Biochemist: What is the target, and what is the starting binder?

Structural biologist: The target is a DNA-binding protein from Streptosporangiales, possibly just one domain of it.

Biochemist: Then these are the sequences.

Target: MPARRLVTALVRPPLRLDAGRVHGPGLPPPVVAAVDRLRAELAEAPFRAPTADRLGELGLTPPVLAVAERAGTILRLPGDIVLLPGADRAALRVLHDLPQPFTVGRAREALDAPRRVTIALLEHLHRQGRTERLPEGHRVPEDEQPGD

Starting 72-residue minibinder: SKEEAERELRKAPALLAIGFHDFIRRGISKEDAYDYFSGLIMAVYGENDENNEQEDKEYSELMVLLDKLKAQ

Folding the sequences together gives this model.
Amino acid sequence: MPARRLVTALVRPPLRLDAGRVHGPGLPPPVVAAVDRLRAELAEAPFRAPTADRLGELGLTPPVLAVAERAGTILRLPGDIVLLPGADRAALRVLHDLPQPFTVGRAREALDAPRRVTIALLEHLHRQGRTERLPEGHRVPEDEQPGD
Amino acid sequence: SKEEAERELRKAPALLAIGFHDFIRRGISKEDAYDYFSGLIMAVYGENDENNEQEDKEYSELMVLLDKLKAQ
Repeated sequence: MPARRLVTALVRPPLRLDAGRVHGPGLPPPVVAAVDRLRAELAEAPFRAPTADRLGELGLTPPVLAVAERAGTILRLPGDIVLLPGADRAALRVLHDLPQPFTVGRAREALDAPRRVTIALLEHLHRQGRTERLPEGHRVPEDEQPGD
Repeated sequence: SKEEAERELRKAPALLAIGFHDFIRRGISKEDAYDYFSGLIMAVYGENDENNEQEDKEYSELMVLLDKLKAQ
């Protein structure tokens, strides 16, 4: 049963360090709590990233963000934007369905996101090679298959 | 003033190319130069939360230019 393997892994502390990284089943409880608050914050609006002040209120301080990012429990974008893992794939799915090419304004409307978050998502996808930039806008290449 | 900033932004392609090449001449990596100038362009064009077709066109053109500068 997966549950028994999970319980067994959660009982043991990290068993080793590798190049200064912690390997193990659990995150520090303050990090887990902060990420849970972020997940609740984004539940109905997955692209409306919290402001810097709001991140602090959620307990997502710079040290907590570093741990959470390293563990893969958050997605950090350029410009100090914080979303949940998989928001980039969800965004790509939305952008794929737009008429190509599309503008930042069209992407912003389709994502229902702040302009600064839309720009950060587009830059992130571009750096991954998942979108192209053209003088007339942005394009999702035909061979990209957004994940579920 | 905003009008003065907009006049400066209309000169932005030439100034971007000059600034990028100056970074390279000073020994800054293309990756670090790209990070700096992309961050600046993103901040400027993400500041207002209203759609503007001309600003979207300017953003796309500047980012394409920056991509070309990094690739060279």

Where is the site?

Structural biologist: It lies mainly on target helices bearing R108, R115, I119, A120, E123 and R127, bordered by P78, R133 and P135. The binder meets it with its second and third helices and the loop between them. Every structure and binding outcome here is computed, and none is measured.

Biochemist: Each trial is compared with the best design so far, initially the starting one. Does the binder replacement E8L improve the fit to the target?

Structural biologist: Yes, predicted binding improves, so L8 is kept. Neither glutamate nor leucine at this first-helix position makes lasting contact with the target, and the binder's S60 loses its contact with the target's P135. The contacts don't explain the gain.

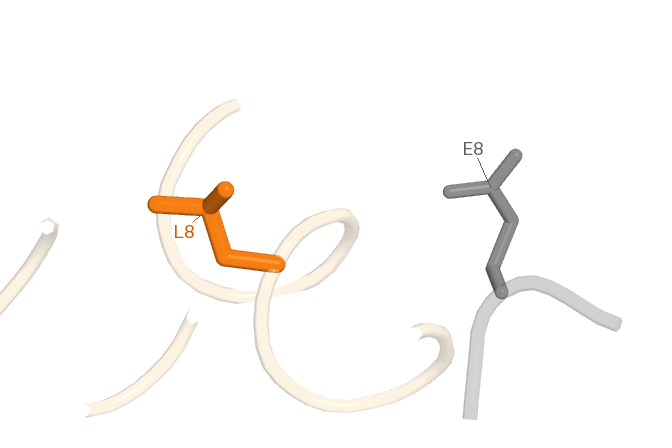
E8L, with no target residue near enough to draw and the old binder laid onto the new pose; close-ups show old side chains in gray, new ones in orange and target residues in blue. Only one of the repeated predictions is pictured each time, with dashes for its possible hydrogen bonds; the text goes by what most predictions agree on, which may be fewer bonds.

Biochemist: Can G39L be regarded as beneficial?

Structural biologist: No, it is predicted to be highly detrimental, and G39 stays. The glycine, in the second helix, has no regular partner on the target, whereas leucine rests against the target's P78. Despite that added contact, the bulk may crowd a place where the proteins approach closely.

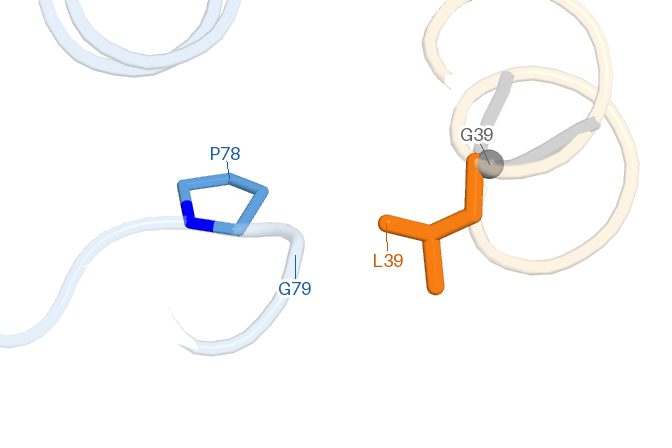
G39L with target residues P78 and G79.

Biochemist: Does D67N loosen the binder's hold?

Structural biologist: Yes, the predicted hold is reduced, so D67 stays. This third-helix aspartate forms a hydrogen bond with the target's H126 and a salt bridge with its R133. Asparagine, similar in shape but neutral, keeps only the hydrogen bond, which suggests that the charge matters.

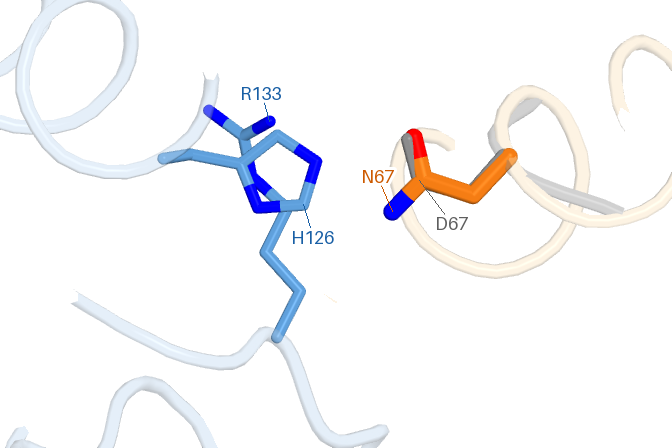
D67N with target residues H126 and R133.

Biochemist: Tell me whether L15I, N48D and N51D together affect binding.

Structural biologist: They seem to: modelled binding improves, and all three are carried forward. In the binder's loop, N51 hydrogen-bonds to the target's R108 and E109. D51 instead forms salt bridges with R108 and R115, though it sits near the like-charged E109 and the binder's D49 lets go of R108. Position 48 only grazes the target's R115 either way, and position 15 stays off the interface. Extra negative charge plausibly suits these arginines, but no single replacement can take the credit.

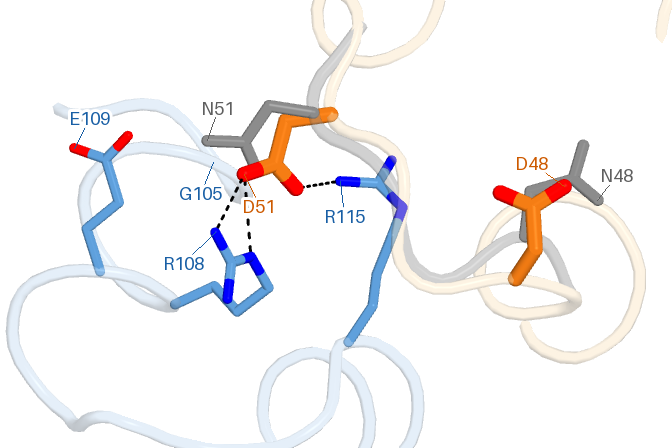
N51D and N48D with target residues G105, R108, E109 and R115.

Biochemist: In what direction, if any, would E50D, M63V and D67E move binding?

Structural biologist: Sharply downward in the prediction, so none is kept. Binder loop position 50 still just brushes the target's R115. In the third helix, valine touches the target's R133 as methionine does, and E67 preserves the bonds to H126 and R133. These contacts leave the drop unexplained. Valine's poorer fit in helices or glutamate's extra length might contribute.

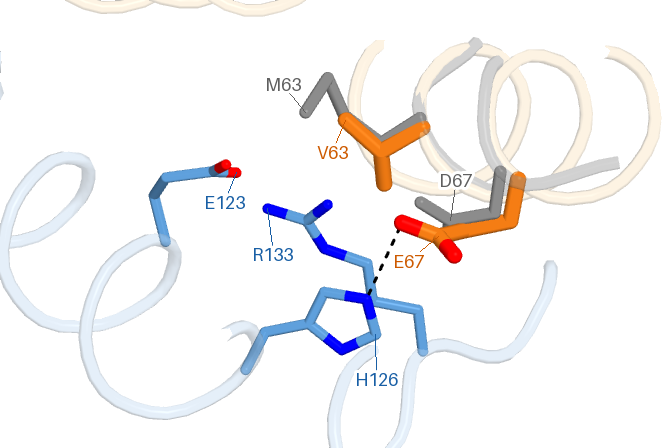
D67E and M63V with target residues E123, H126 and R133.

Biochemist: Does H21N improve complementarity?

Structural biologist: No, computed binding is essentially unchanged, and H21 stays. Neither residue at this first-helix position engages the target.

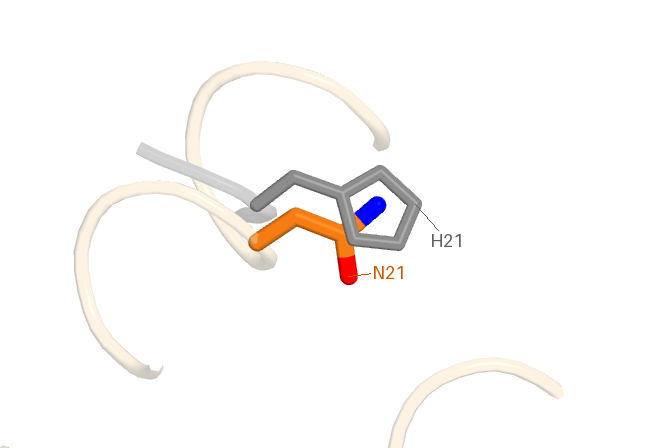
H21N, with no target residue close enough to draw.

Biochemist: Are K30H, A43K and E61Q beneficial as a set?

Structural biologist: Yes, they are predicted to help, and all three join the best design so far. Positions 30 and 43, in the second helix, have no consistent target contact before or after. In the third helix, Q61 lies against the target's P135 just as E61 does. The contacts offer no explanation, and the effects can't be separated.

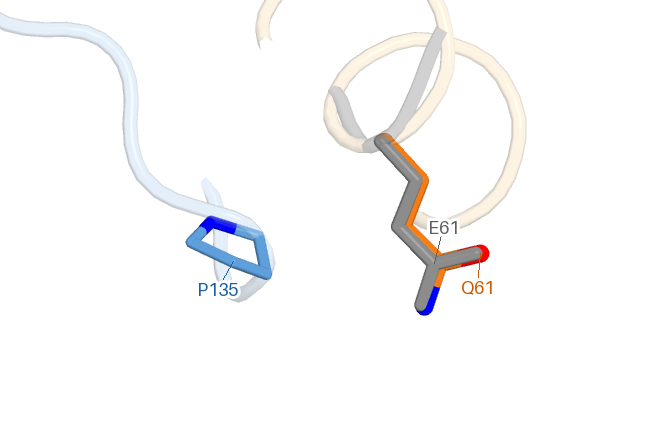
E61Q with target residue P135, the old binder laid onto the new pose.

Biochemist: Do G46W, E47L and D51Q reduce the hold on the target?

Structural biologist: Yes, the predicted hold is far weaker, and the set is dropped. The binder can no longer be placed reliably, so its new contacts are unknown. Beforehand, G46 at the end of the second helix skims the target's R115, R116 and I119, while the loop's E47 has no partner. Tryptophan may not fit there, and glutamine lacks the charge behind D51's salt bridges, but the blame can't be divided.

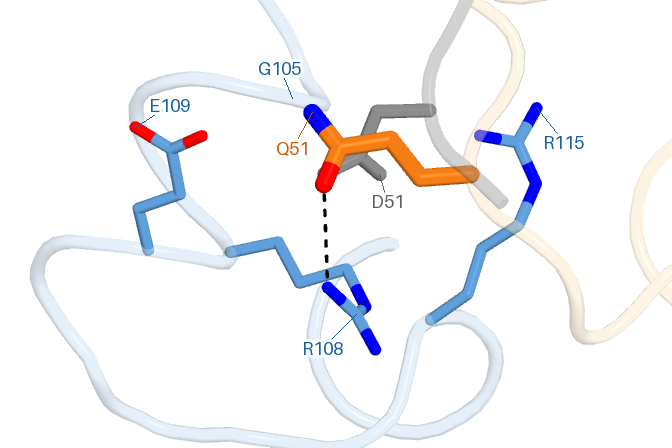
D51Q with target residues G105, R108, E109 and R115.

Biochemist: Tell me whether D48N, D51N and V64F change binding.

Structural biologist: They appear to: predicted binding weakens, so they are set aside. N51 trades the salt bridges for hydrogen bonds to the target's R108 and E109, although the binder's D49 regains its bridge to R108. Position 48 remains marginal. In the third helix, V64 touches the target's R133, L134 and P135, whereas phenylalanine misses R133. The binder's D56 and Q61 also lose some packing. This fits a preference for an acidic loop, though F64 could be responsible too.

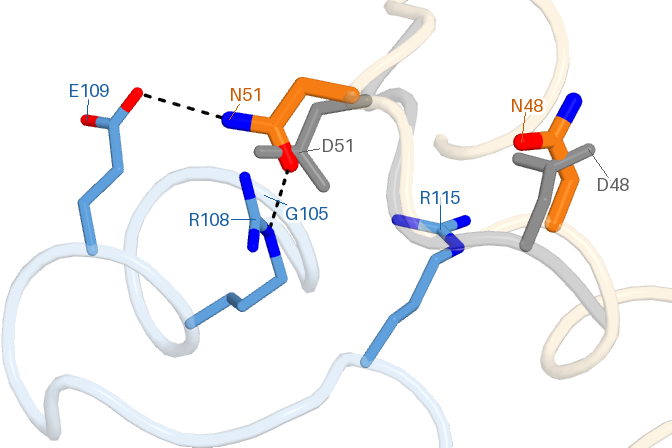
D51N and D48N with target residues G105, R108, E109 and R115.

Biochemist: Which way, if any, would Q54R move binding?

Structural biologist: Neither way to speak of in the model, so Q54 remains. Neither side chain at this third-helix position settles against the target, which may be why the added charge is tolerated.

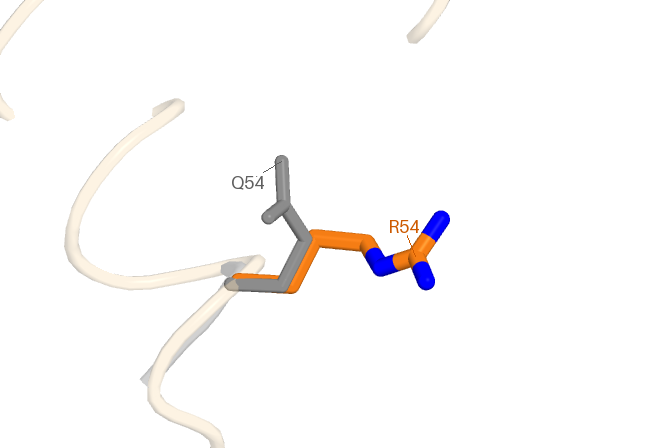
Q54R, with no target residue within drawing range.

Biochemist: Do M42I, G46W and M63W make the surfaces fit better?

Structural biologist: No, predicted binding is much worse, and none is retained. M42, in the second helix, lies across the target's P78, I119, A120 and E123. Isoleucine picks up R116 but loses I119 and E123. W46 makes only glancing contact, while W63 adds the target's E123 to R133. The binder shifts, and its Y45 loses a backbone hydrogen bond to the target's R115. Added bulk may be pushing it out of position, though no replacement is isolated.

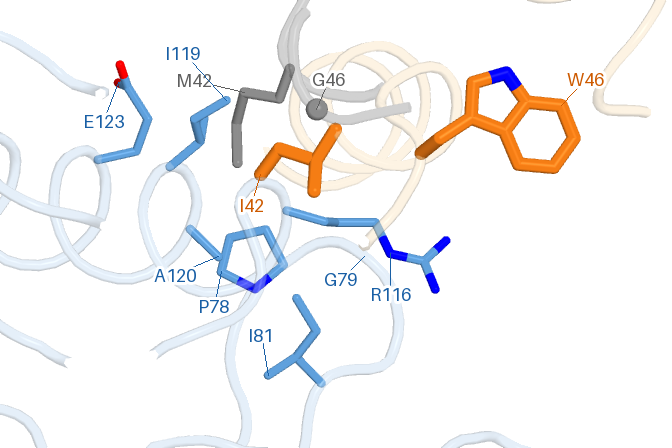
M42I and G46W with target residues including P78, R116, I119, A120 and E123.

Biochemist: Can Y36K, M42F and E55R be considered beneficial?

Structural biologist: No, they are expected to be very detrimental and are discarded. F42 keeps the target's I119 and A120 but loses P78 and E123, so flexible methionine may follow this surface better than a ring or a branched side chain. In the third helix, E55 has no target partner, but R55 brings positive charge near the target's R115. Position 36 stays out of contact. Hydrogen bonds from the binder's S38 and D67 to the target's R127 and H126, respectively, also disappear. Poorer packing and repulsion could both contribute.

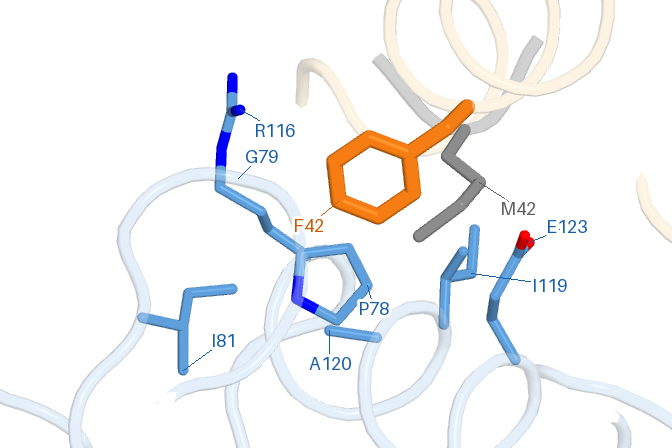
M42F with target residues including P78, I119, A120 and E123.

Biochemist: Does F23L weaken the hold?

Structural biologist: No, the modelled hold is about the same, and F23 stays. This swaps one hydrophobic residue for another in the first helix, and neither maintains contact with the target.

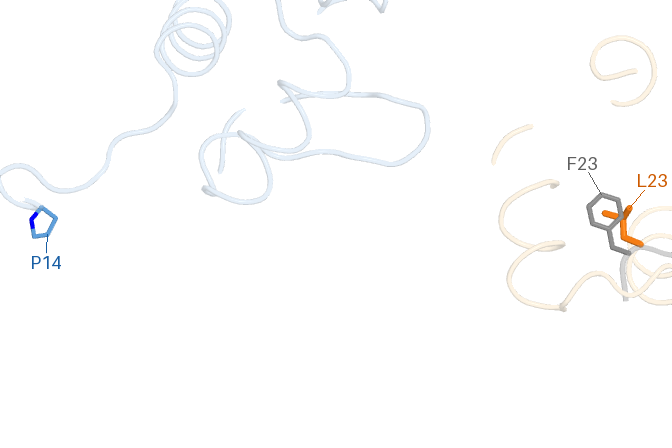
F23L with target residue P14.

Biochemist: Tell me whether G46Q affects binding.

Structural biologist: It seems to: predicted binding weakens greatly, so G46 stays. Where glycine only skims the surface, glutamine presses against the target's R116 and I119 and hydrogen-bonds to the R116 backbone. But the binder's M42 loses the target's A120, D49 loses its hydrogen bond to the R115 backbone, and D56 loses T103. I infer that a large side chain here disturbs its neighbours' seating, which also fits both trials containing G46W.

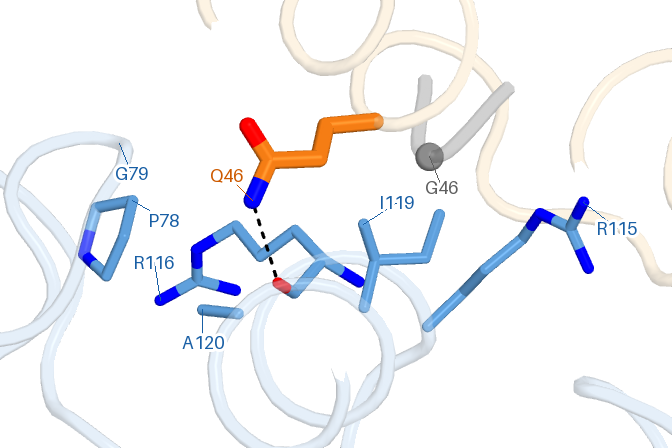
G46Q with target residues including R115, R116, I119 and A120.

Biochemist: In what direction would Y36F move binding, if at all?

Structural biologist: Predicted binding more or less stays put, and Y36 remains. The replacement removes a hydroxyl from a second-helix residue that has no persistent target contact in either form.

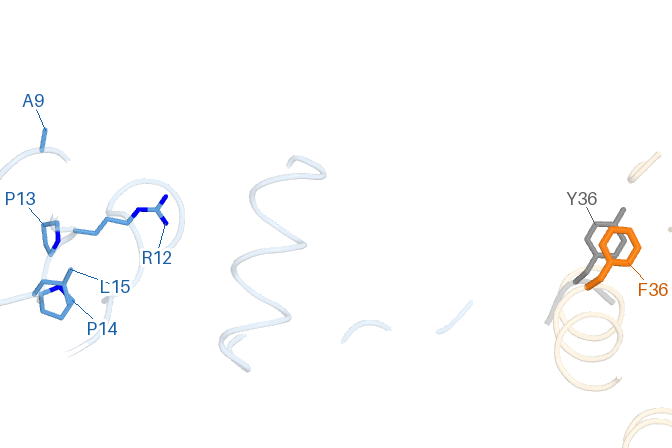
Y36F with target residues A9, R12, P13, P14 and L15.

Biochemist: Does Y59A improve complementarity?

Structural biologist: No, computed binding worsens greatly, so Y59 is retained. This third-helix tyrosine nestles against the target's V104, I119 and H138, and alanine reaches none of them. The binder shifts, gaining some contacts elsewhere, but its M42 loses the target's A120 and its D56 loses T103 and the G105 backbone. The ring probably anchors the pose.

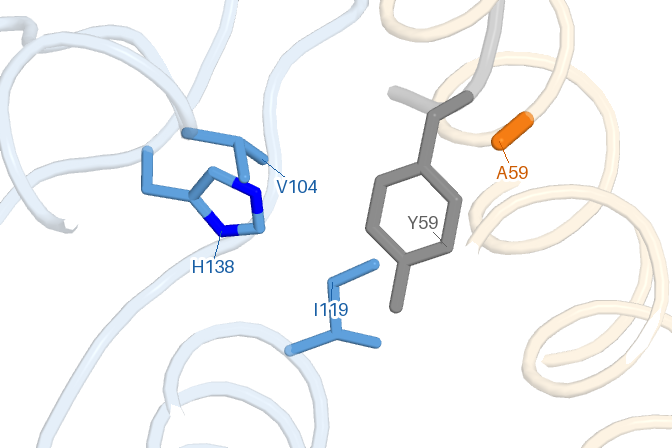
Y59A with target residues V104, I119 and H138.

Biochemist: Which design is best overall?

Structural biologist: The one carrying E8L, L15I, K30H, A43K, N48D, N51D and E61Q. It is predicted to bind far better than the start, with a confidently modelled interface.

Final design: SKEEAERLLRKAPAILAIGFHDFIRRGISHEDAYDYFSGLIMKVYGEDDEDNEQEDKEYSQLMVLLDKLKAQ

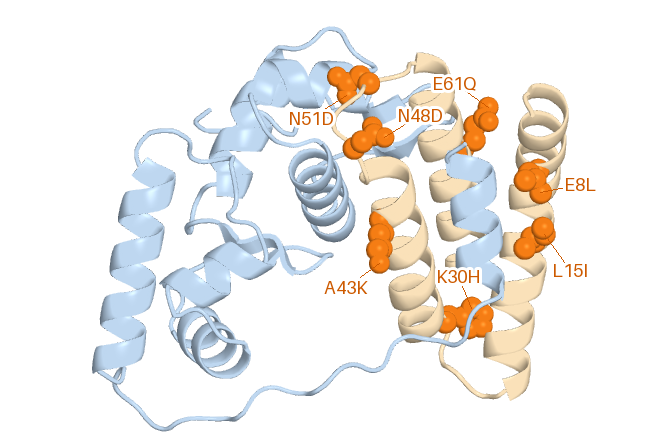
The final complex, with the target pale blue, the binder pale orange and side chains that differ from the start as orange spheres.

Biochemist: So what does this target want from a binder?

Structural biologist: The predictions favor a hydrophobic centre flanked by acids. The binder's Y59 supplies a large ring against the target's V104, I119 and H138, and M42 supplies a flexible chain from P78 to E123. Aspartate is favored at binder position 67, facing the target's H126 and R133, and probably at 51, facing R108 and R115. The evidence for M42 and D51 comes only from grouped replacements.

The final model also pairs the binder's D35, E53 and D56 with the target's R127, R106 and R115, respectively. The binder's Y34, S38, Y45 and D49 add hydrogen bonds, though none of these positions is varied. Its M63 and V64 cover the target's R133 region.

The predictions argue against bulk in place of the binder's G39 and G46, against trimming Y59 or neutralizing D67, and more tentatively against positive charge near the target's R115. They favor preserving the close fit of the whole interface over adding a contact that may crowd it.